# Substitutions in a minibinder against an Acinetobacter CdiI protein

The target is a CdiI family contact-dependent growth inhibition immunity protein from Acinetobacter.

Target sequence: MKHVNVYFNSQYIEVTSWNDGGCWLLNLDFEPIKLSTNVKNKILGESIQIALNAGKNIPPENVKNILFSPELDSLMTERDKKLMAEFGYKSKKALFKHMRKVSITYINDTYKISPSHQDGLDYSFTGLSKADEIILPNDATDEELGQAVRLAYEKCTSIY

Starting minibinder sequence: MKIFVEFDNSFTEEQVANTLEIAIKEQVSPENLEKILEKFRLAWKNRRAGRGKLLLTEKDLFGQ

In silico complex, binder last:
């Protein structure tokens, strides 16, 4: 199985890769792809395919090395600082205020594209209803994938 | 330290619970392990569209 989270914000789109370790684990070896908010659907879909293909299977004995990495907290803080500096967010609250997350899971030869609900001004995102998910066949084009992800973006909600 | 665990119906509850237990049992007290597993079971039960997330904080892990 393969998994990607796309973070949409007011000034950027960020594509992240996730590993299968019996749960979804951030792929620390993948440099997130940063895109402009007006990127064409084909390029967004291509970026998602790159991130899906970067996903790895993590043996159970190695999962603790990811979960309990003190370098992970520092890396995530530095990534947020870089995004804020590059794109002009003046606080963490400003960084999260308009953020939406769309998840893409490649499973059983299909793409499952899921919008999310933001529960806080942080990376706390939960699922919406199953009816809001978009399913694409394995032969979907990059443009079709990008389009579906933008449709899911429009369905995202936030408690704020 | 914050630990984010994402899961969905691509995994069974037992698969995720076993992975979590194996990953954390040597890092936390038996008491905190049990509390974390209860927190996971609740997060699994309350998942939306088959998708759930568990956030573990320093308080969850080390009992401050």
């Amino acid at each position: 199985m393969k998994h990607v989270n796309v973070y949409f914000n007011s000034q950027y789109i960020e594509v992240t890769s996730w590993n299968d370790g019996g749960c979804w684990l951030l792929n620390l070896d993948f440099e997130p792809i940063k895109l402009s908010t007006n990127v064409k659907n084909k390029i967004l879909g291509e970026s998602i395919q790159i991130a899906l293909n970067a996903g790895k299977n993590i043996p159970p004995e190695n999962v603790k090395n990811i979960l309990f990495s003190p370098e992970l907290d520092s890396l995530m803080t530095e990534r947020d600082k870089k995004l804020m500096a590059e794109f002009g967010y003046k606080s963490k609250k400003a960084l999260f205020k308009h953020m939406r997350k769309v998840s893409i899971t490649y499973i059983n030869d299909t793409y499952k594209i899921s919008p999310s609900h933001q529960d806080g001004l942080d990376y706390s995102f939960t699922g919406l209803s199953k009816a809001d998910e978009i399913i694409l066949p394995n032969d979907a084009t990059d443009e079709e994938l990008g389009q579906a992800v933008r449709l899911a973006y429009e369905k995202c909600t936030s408690i704020y | 330290m914050k630990i984010f665990v994402e899961f969905d119906n691509s995994f069974t509850e037992e698969q995720v619970a076993n992975t979590l237990e194996i990953a954390i049992k040597e890092q936390v007290s038996p008491e905190n392990l049990e509390k974390i597993l209860e927190k996971f079971r609740l997060a699994w039960k309350n998942r939306r569209a088959g998708r759930g997330k568990l956030l573990l904080t320093e308080k969850d892990l080390f009992g401050q």

All structures and outcomes described here are computed predictions, and none is an experimental measurement.

## The first helix, first strand and connecting loop

Thr19→Asn, in the binder's first helix, ranks worse than the starting design, which serves as the baseline. Threonine lies against target Gly22 and Val63, whereas asparagine keeps Gly22 and trades Val63 for Pro60. Binder Phe4 also gains a contact with target Ser124. A polar amide probably suits the nonpolar Val63 less well than threonine's methyl-bearing branch.

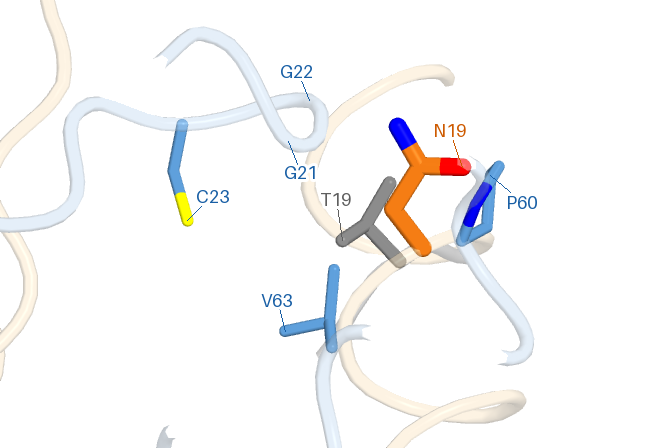
Binder Thr19→Asn near target Gly22, Pro60 and Val63, with the old side chain in gray, the new one in orange and target residues in blue. Throughout, dashed lines are the polar contacts of just the one model drawn; a bond that most other predictions lack is treated as absent in the text.

With Phe11→Val, in the loop after the binder's first strand, predicted affinity decreases sharply. The phenyl ring touches target Met1, Asp20, Gly22, Cys23 and Trp24, and the valine variant cannot be placed reliably on the target. Valine is also hydrophobic, but it is likely too short to span this patch.

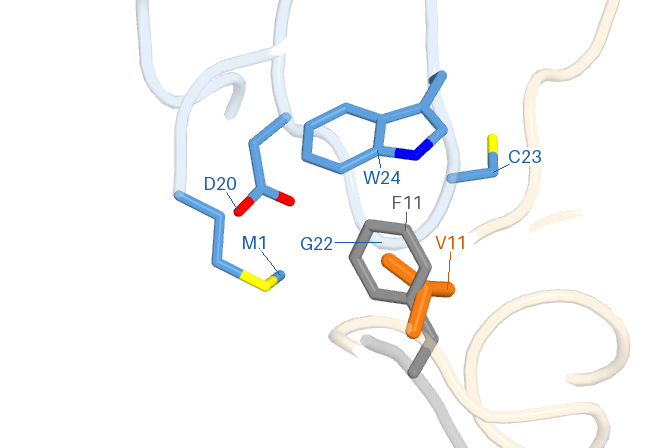
Binder Phe11→Val, overlaid on the baseline pose, with target Met1, Asp20, Gly22, Cys23 and Trp24.

The next variant combines Met1→Asn at the binder's N-terminus with Ile24→Asp in its first helix, and it scores below the baseline. Both original side chains rest against target Phe68, and the variant has no dependable bound arrangement. Polar groups are plausibly poor partners for that aromatic ring, although the two effects cannot be separated.

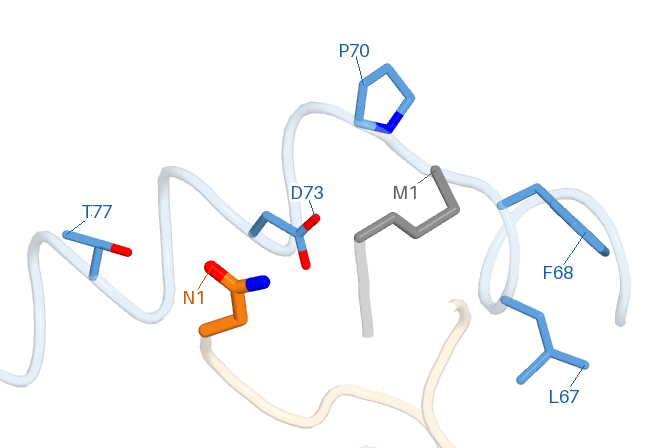
Binder Met1→Asn, overlaid on the baseline pose, near target Leu67, Phe68 and Asp73.

Computed binding goes down with Glu6→Thr in the first strand. Glutamate hydrogen-bonds to target His3 and Asn5, forms a salt bridge with Lys101 and lies against Trp18 and Trp24, while its backbone pairs with that of Trp24. The variant's placement is uncertain. Threonine presumably lacks the reach and charge to sustain this network.

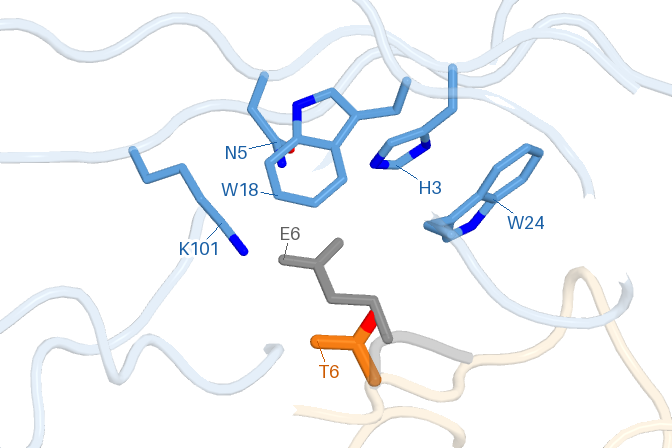
Binder Glu6→Thr among target His3, Asn5, Trp18, Trp24 and Lys101.

Further along the strand, Asp8→Ile ranks far worse. Aspartate forms a hydrogen bond with target Trp24 that an isoleucine side chain cannot make. No reliable complex emerges for the variant, so a need for a small polar group here is an inference.

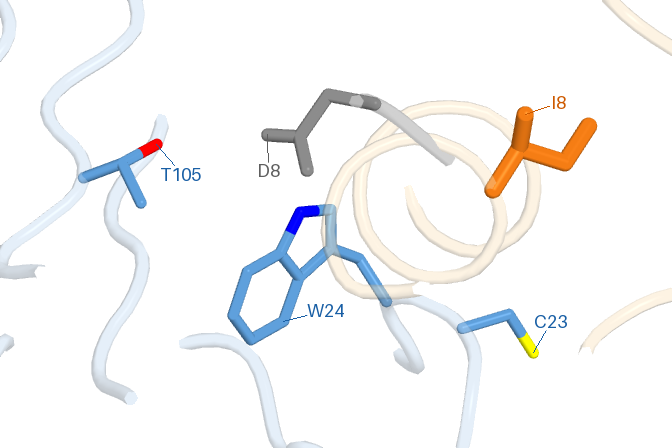
Binder Asp8→Ile, superimposed on the baseline pose, beside target Cys23, Trp24 and Thr105.

Gln15→Leu, in the first helix, scores far below the baseline. Glutamine only grazes target Gly22, yet the leucine variant has no well-defined position on the target. The contacts do not explain a loss this large.

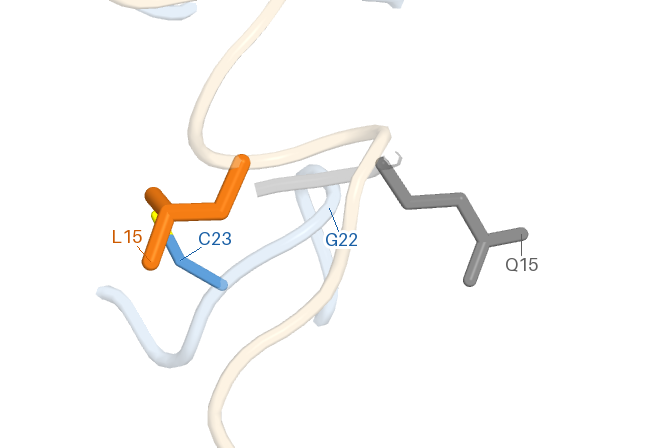
Binder Gln15→Leu, superimposed on the baseline pose, near target Gly22 and Cys23.

With Ile24→Phe, later in the same helix, predicted affinity increases greatly, and the variant becomes the baseline. Isoleucine touches target Phe68 alone, while phenylalanine reaches both Leu67 and Phe68. Elsewhere, binder Lys53 settles against target Ser124 and hydrogen-bonds to it. The larger ring probably covers the hydrophobic side of this target helix more fully, a reading consistent with the earlier loss in the variant carrying aspartate here.

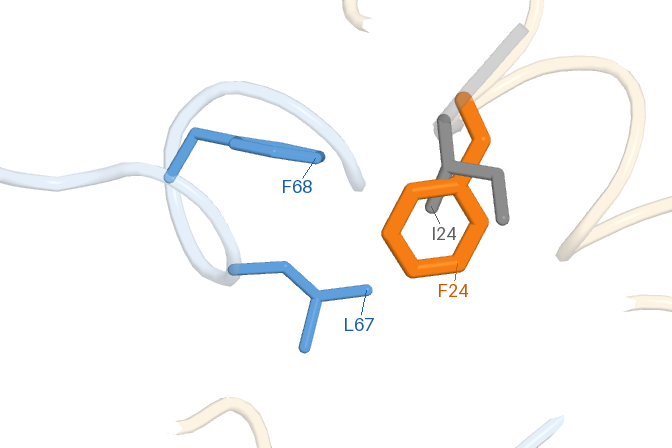
Binder Ile24→Phe beside target Leu67 and Phe68.

## The second strand and the surface around target Trp24

Pairing Phe11→Val in the loop with Lys53→Asn in the binder's second strand ranks far worse than the new baseline. Valine only brushes target Met1 and Gly22, giving up the ring's broad contact. Lysine has a salt bridge to target Asp119, a hydrogen bond to Ser124 and contact with Thr126; asparagine instead bonds to the backbone of Phe125. Binder Ile22 gains contact with target Glu61, and binder Thr19 loses a hydrogen bond to the target Gly21 backbone. Given its earlier effect alone, Phe11→Val could account for the decline, leaving the role of Asn53 unresolved.

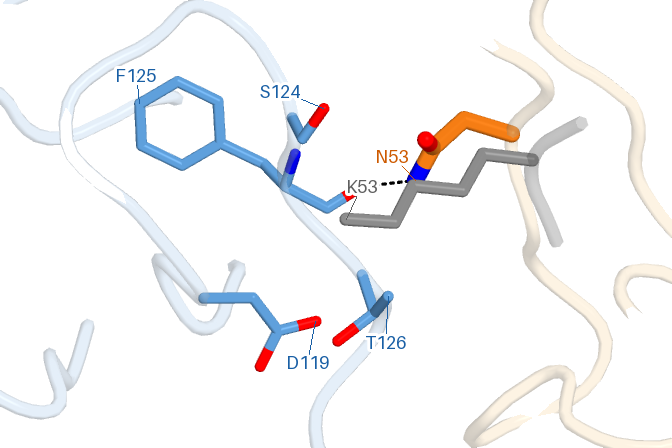
Binder Lys53→Asn with target Asp119, Ser124, Phe125 and Thr126.

Asp8→Asn, in the first strand, scores below the baseline. Asparagine keeps the hydrogen bond to target Trp24 and adds one to Thr105, while binder Arg51 gains one to the backbone of target Pro115. These gains do not explain the result. Together with the isoleucine variant, it suggests that the negative charge matters as well as size and polarity.

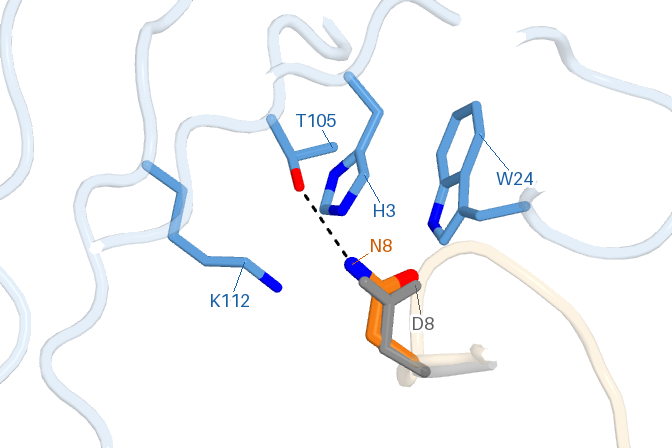
Binder Asp8→Asn near target His3, Trp24, Thr105 and Lys112.

Computed binding is essentially unchanged by Phe11→Tyr in the loop, and phenylalanine stays. Tyrosine preserves the ring's contacts and adds hydrogen bonds to target Asp20 and the Cys23 backbone, while binder Thr19 loses its bond to target Gly21. The aromatic ring appears to be the important feature. The new bonds may merely offset the lost one and the cost of removing water from a hydroxyl.

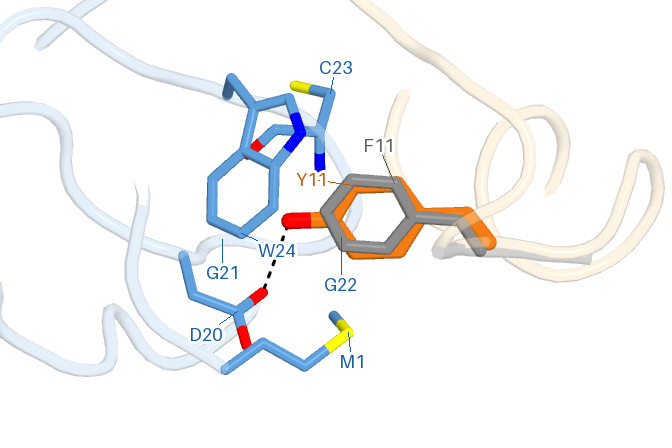
Binder Phe11→Tyr with target Met1, Asp20, Gly22, Cys23 and Trp24.

At the neighboring loop position, Ser10→Ala ranks worse. Both side chains touch target Met1, so the contacts offer no explanation. Serine's hydroxyl might help shape the loop, but that is conjecture.

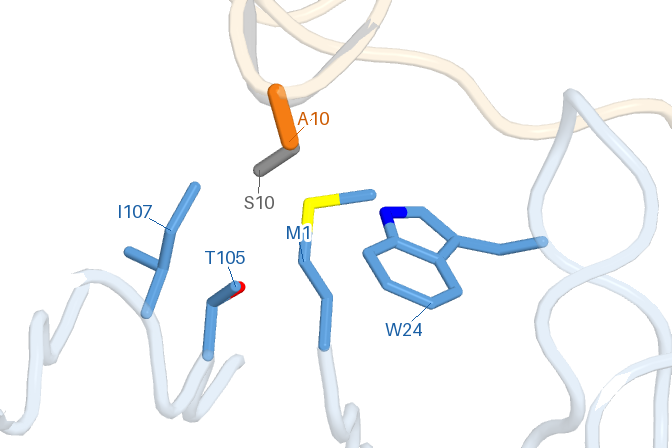
Binder Ser10→Ala near target Met1, Trp24, Thr105 and Ile107.

Lys53→Tyr, in the second strand, scores above the baseline and is carried forward alongside Phe24. A hydrogen bond to target Asp119 replaces the salt bridge. Tyrosine gives up the hydrogen bond to Ser124 and lies against Ser124 and Phe125, where lysine meets Ser124 and Thr126. Binder Val5 also gains contact with target Leu67. This site seems to suit a ring that supplies packing surface while still offering a polar tip to the aspartate.

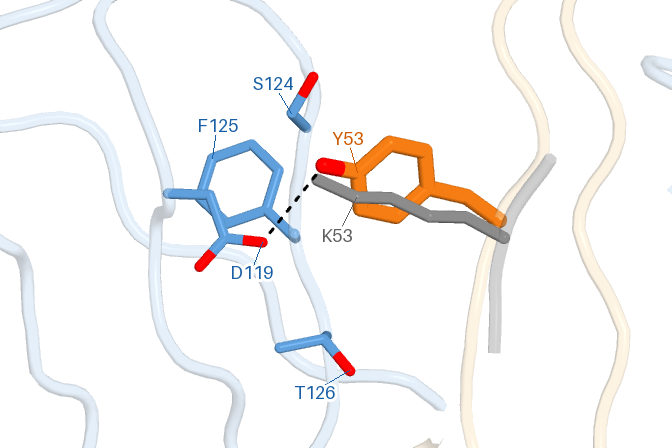
Binder Lys53→Tyr beside target Asp119, Ser124, Phe125 and Thr126.

## The binder's loops and the face toward the target helix

Predicted affinity decreases when Ser10→Met in the loop is combined with Gln27→Tyr in the first helix. Methionine keeps target Met1 and adds Ile107, while tyrosine keeps target Phe68 and adds Lys64. Binder Glu26 also gains packing against Lys64. The added contacts do not account for the decline, and neither substitution is isolated, although both variants lacking Ser10 fare worse.

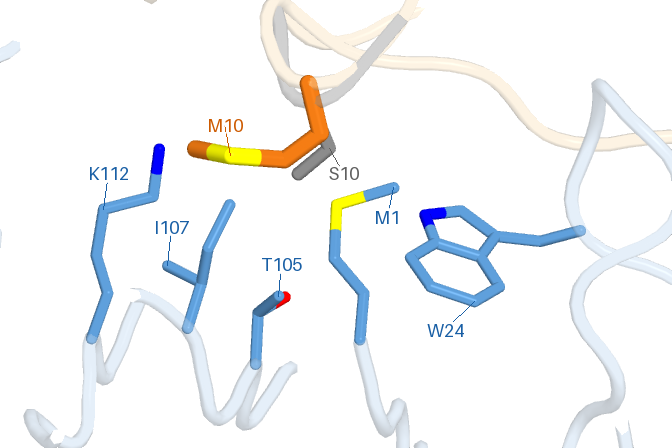
Binder Ser10→Met near target Met1, Trp24, Thr105, Ile107 and Lys112.

With Phe4→Leu in the first strand and Ala49→Gly in the loop before the second, computed binding goes up, and both enter the baseline. Leucine retains contact with target Trp18 but gives up Tyr123. Alanine sits against target Gly127 and Ser129, whereas glycine makes a backbone-to-backbone hydrogen bond with Leu128.

Other binder residues adjust: Arg48 meets target Leu128, Asp8 and Arg51 gain hydrogen bonds to target Thr105, and Arg51 leaves target Gly127. Glycine's flexibility may let the two backbones approach each other, but the improvement can be assigned only to the pair.

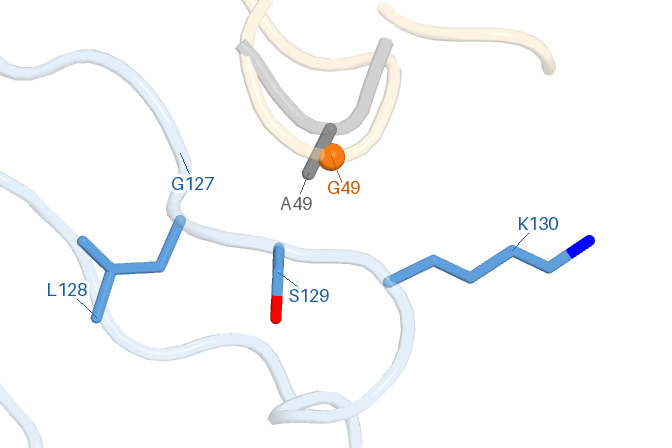
Binder Ala49→Gly beside target Gly127, Leu128, Ser129 and Lys130.

Gln27→Met, in the first helix, ranks level with the baseline and is not kept. Methionine retains glutamine's contact with target Phe68 and also reaches Lys64. As in the variant with tyrosine here, touching that lysine brings no evident benefit.

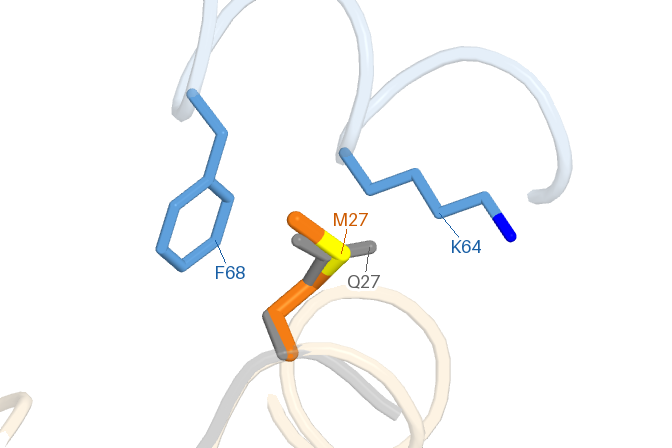
Binder Gln27→Met with target Lys64 and Phe68.

Thr19→Val, in the same helix, leaves predicted affinity about the same, so threonine remains. Valine keeps target Gly22 and Val63 and adds Gly21 and Pro60. Because valine resembles threonine in shape, the hydroxyl appears dispensable. The contrast with asparagine suggests that this position needs a compact, β-branched side chain that stays against Val63.

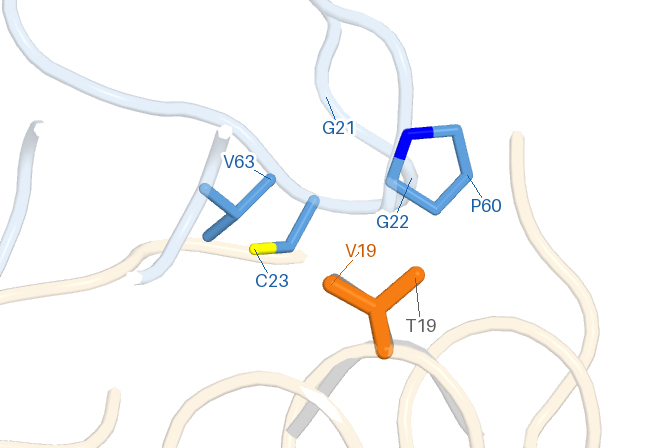
Binder Thr19→Val near target Gly21, Gly22, Pro60 and Val63.

## The whole interface

The best design carries Phe4→Leu, Ile24→Phe, Ala49→Gly and Lys53→Tyr. It ranks far better than the starting design, and its interface is predicted with confidence.

Final minibinder sequence: MKILVEFDNSFTEEQVANTLEIAFKEQVSPENLEKILEKFRLAWKNRRGGRGYLLLTEKDLFGQ

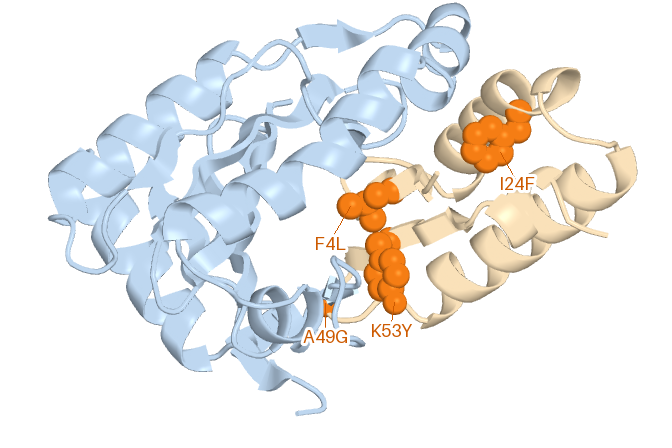
The final complex, with the target in pale blue, the binder in pale orange and the side chains that differ from the start as orange spheres.

Along the target helix, the predictions favor hydrophobic cover for Leu67 and Phe68. Binder Phe24 gives the clearest gain, and binder Met1, Ile3, Val5 and Leu61 share this patch. Nearby, threonine or valine at binder position 19 suits target Val63.

Around target Trp24, they favor an aromatic ring at binder position 11, either phenylalanine or tyrosine, together with the acidic Glu6 and Asp8. Binder Ser10 and Gln15 are best retained, although their contacts do not show why. Toward target Asp119 and Phe125, tyrosine is preferred over lysine at binder position 53. Binder Leu4 and Gly49 are favored as a pair, with leucine against target Trp18 and glycine bonded to the backbone of target Leu128.

The predictions argue against shrinking binder position 11, removing the charge at 6 or 8, placing asparagine at 19 or leucine at 15, and making positions 1 and 24 polar together. Extra contacts alone are a poor guide, since several variants add them without any increase in predicted affinity.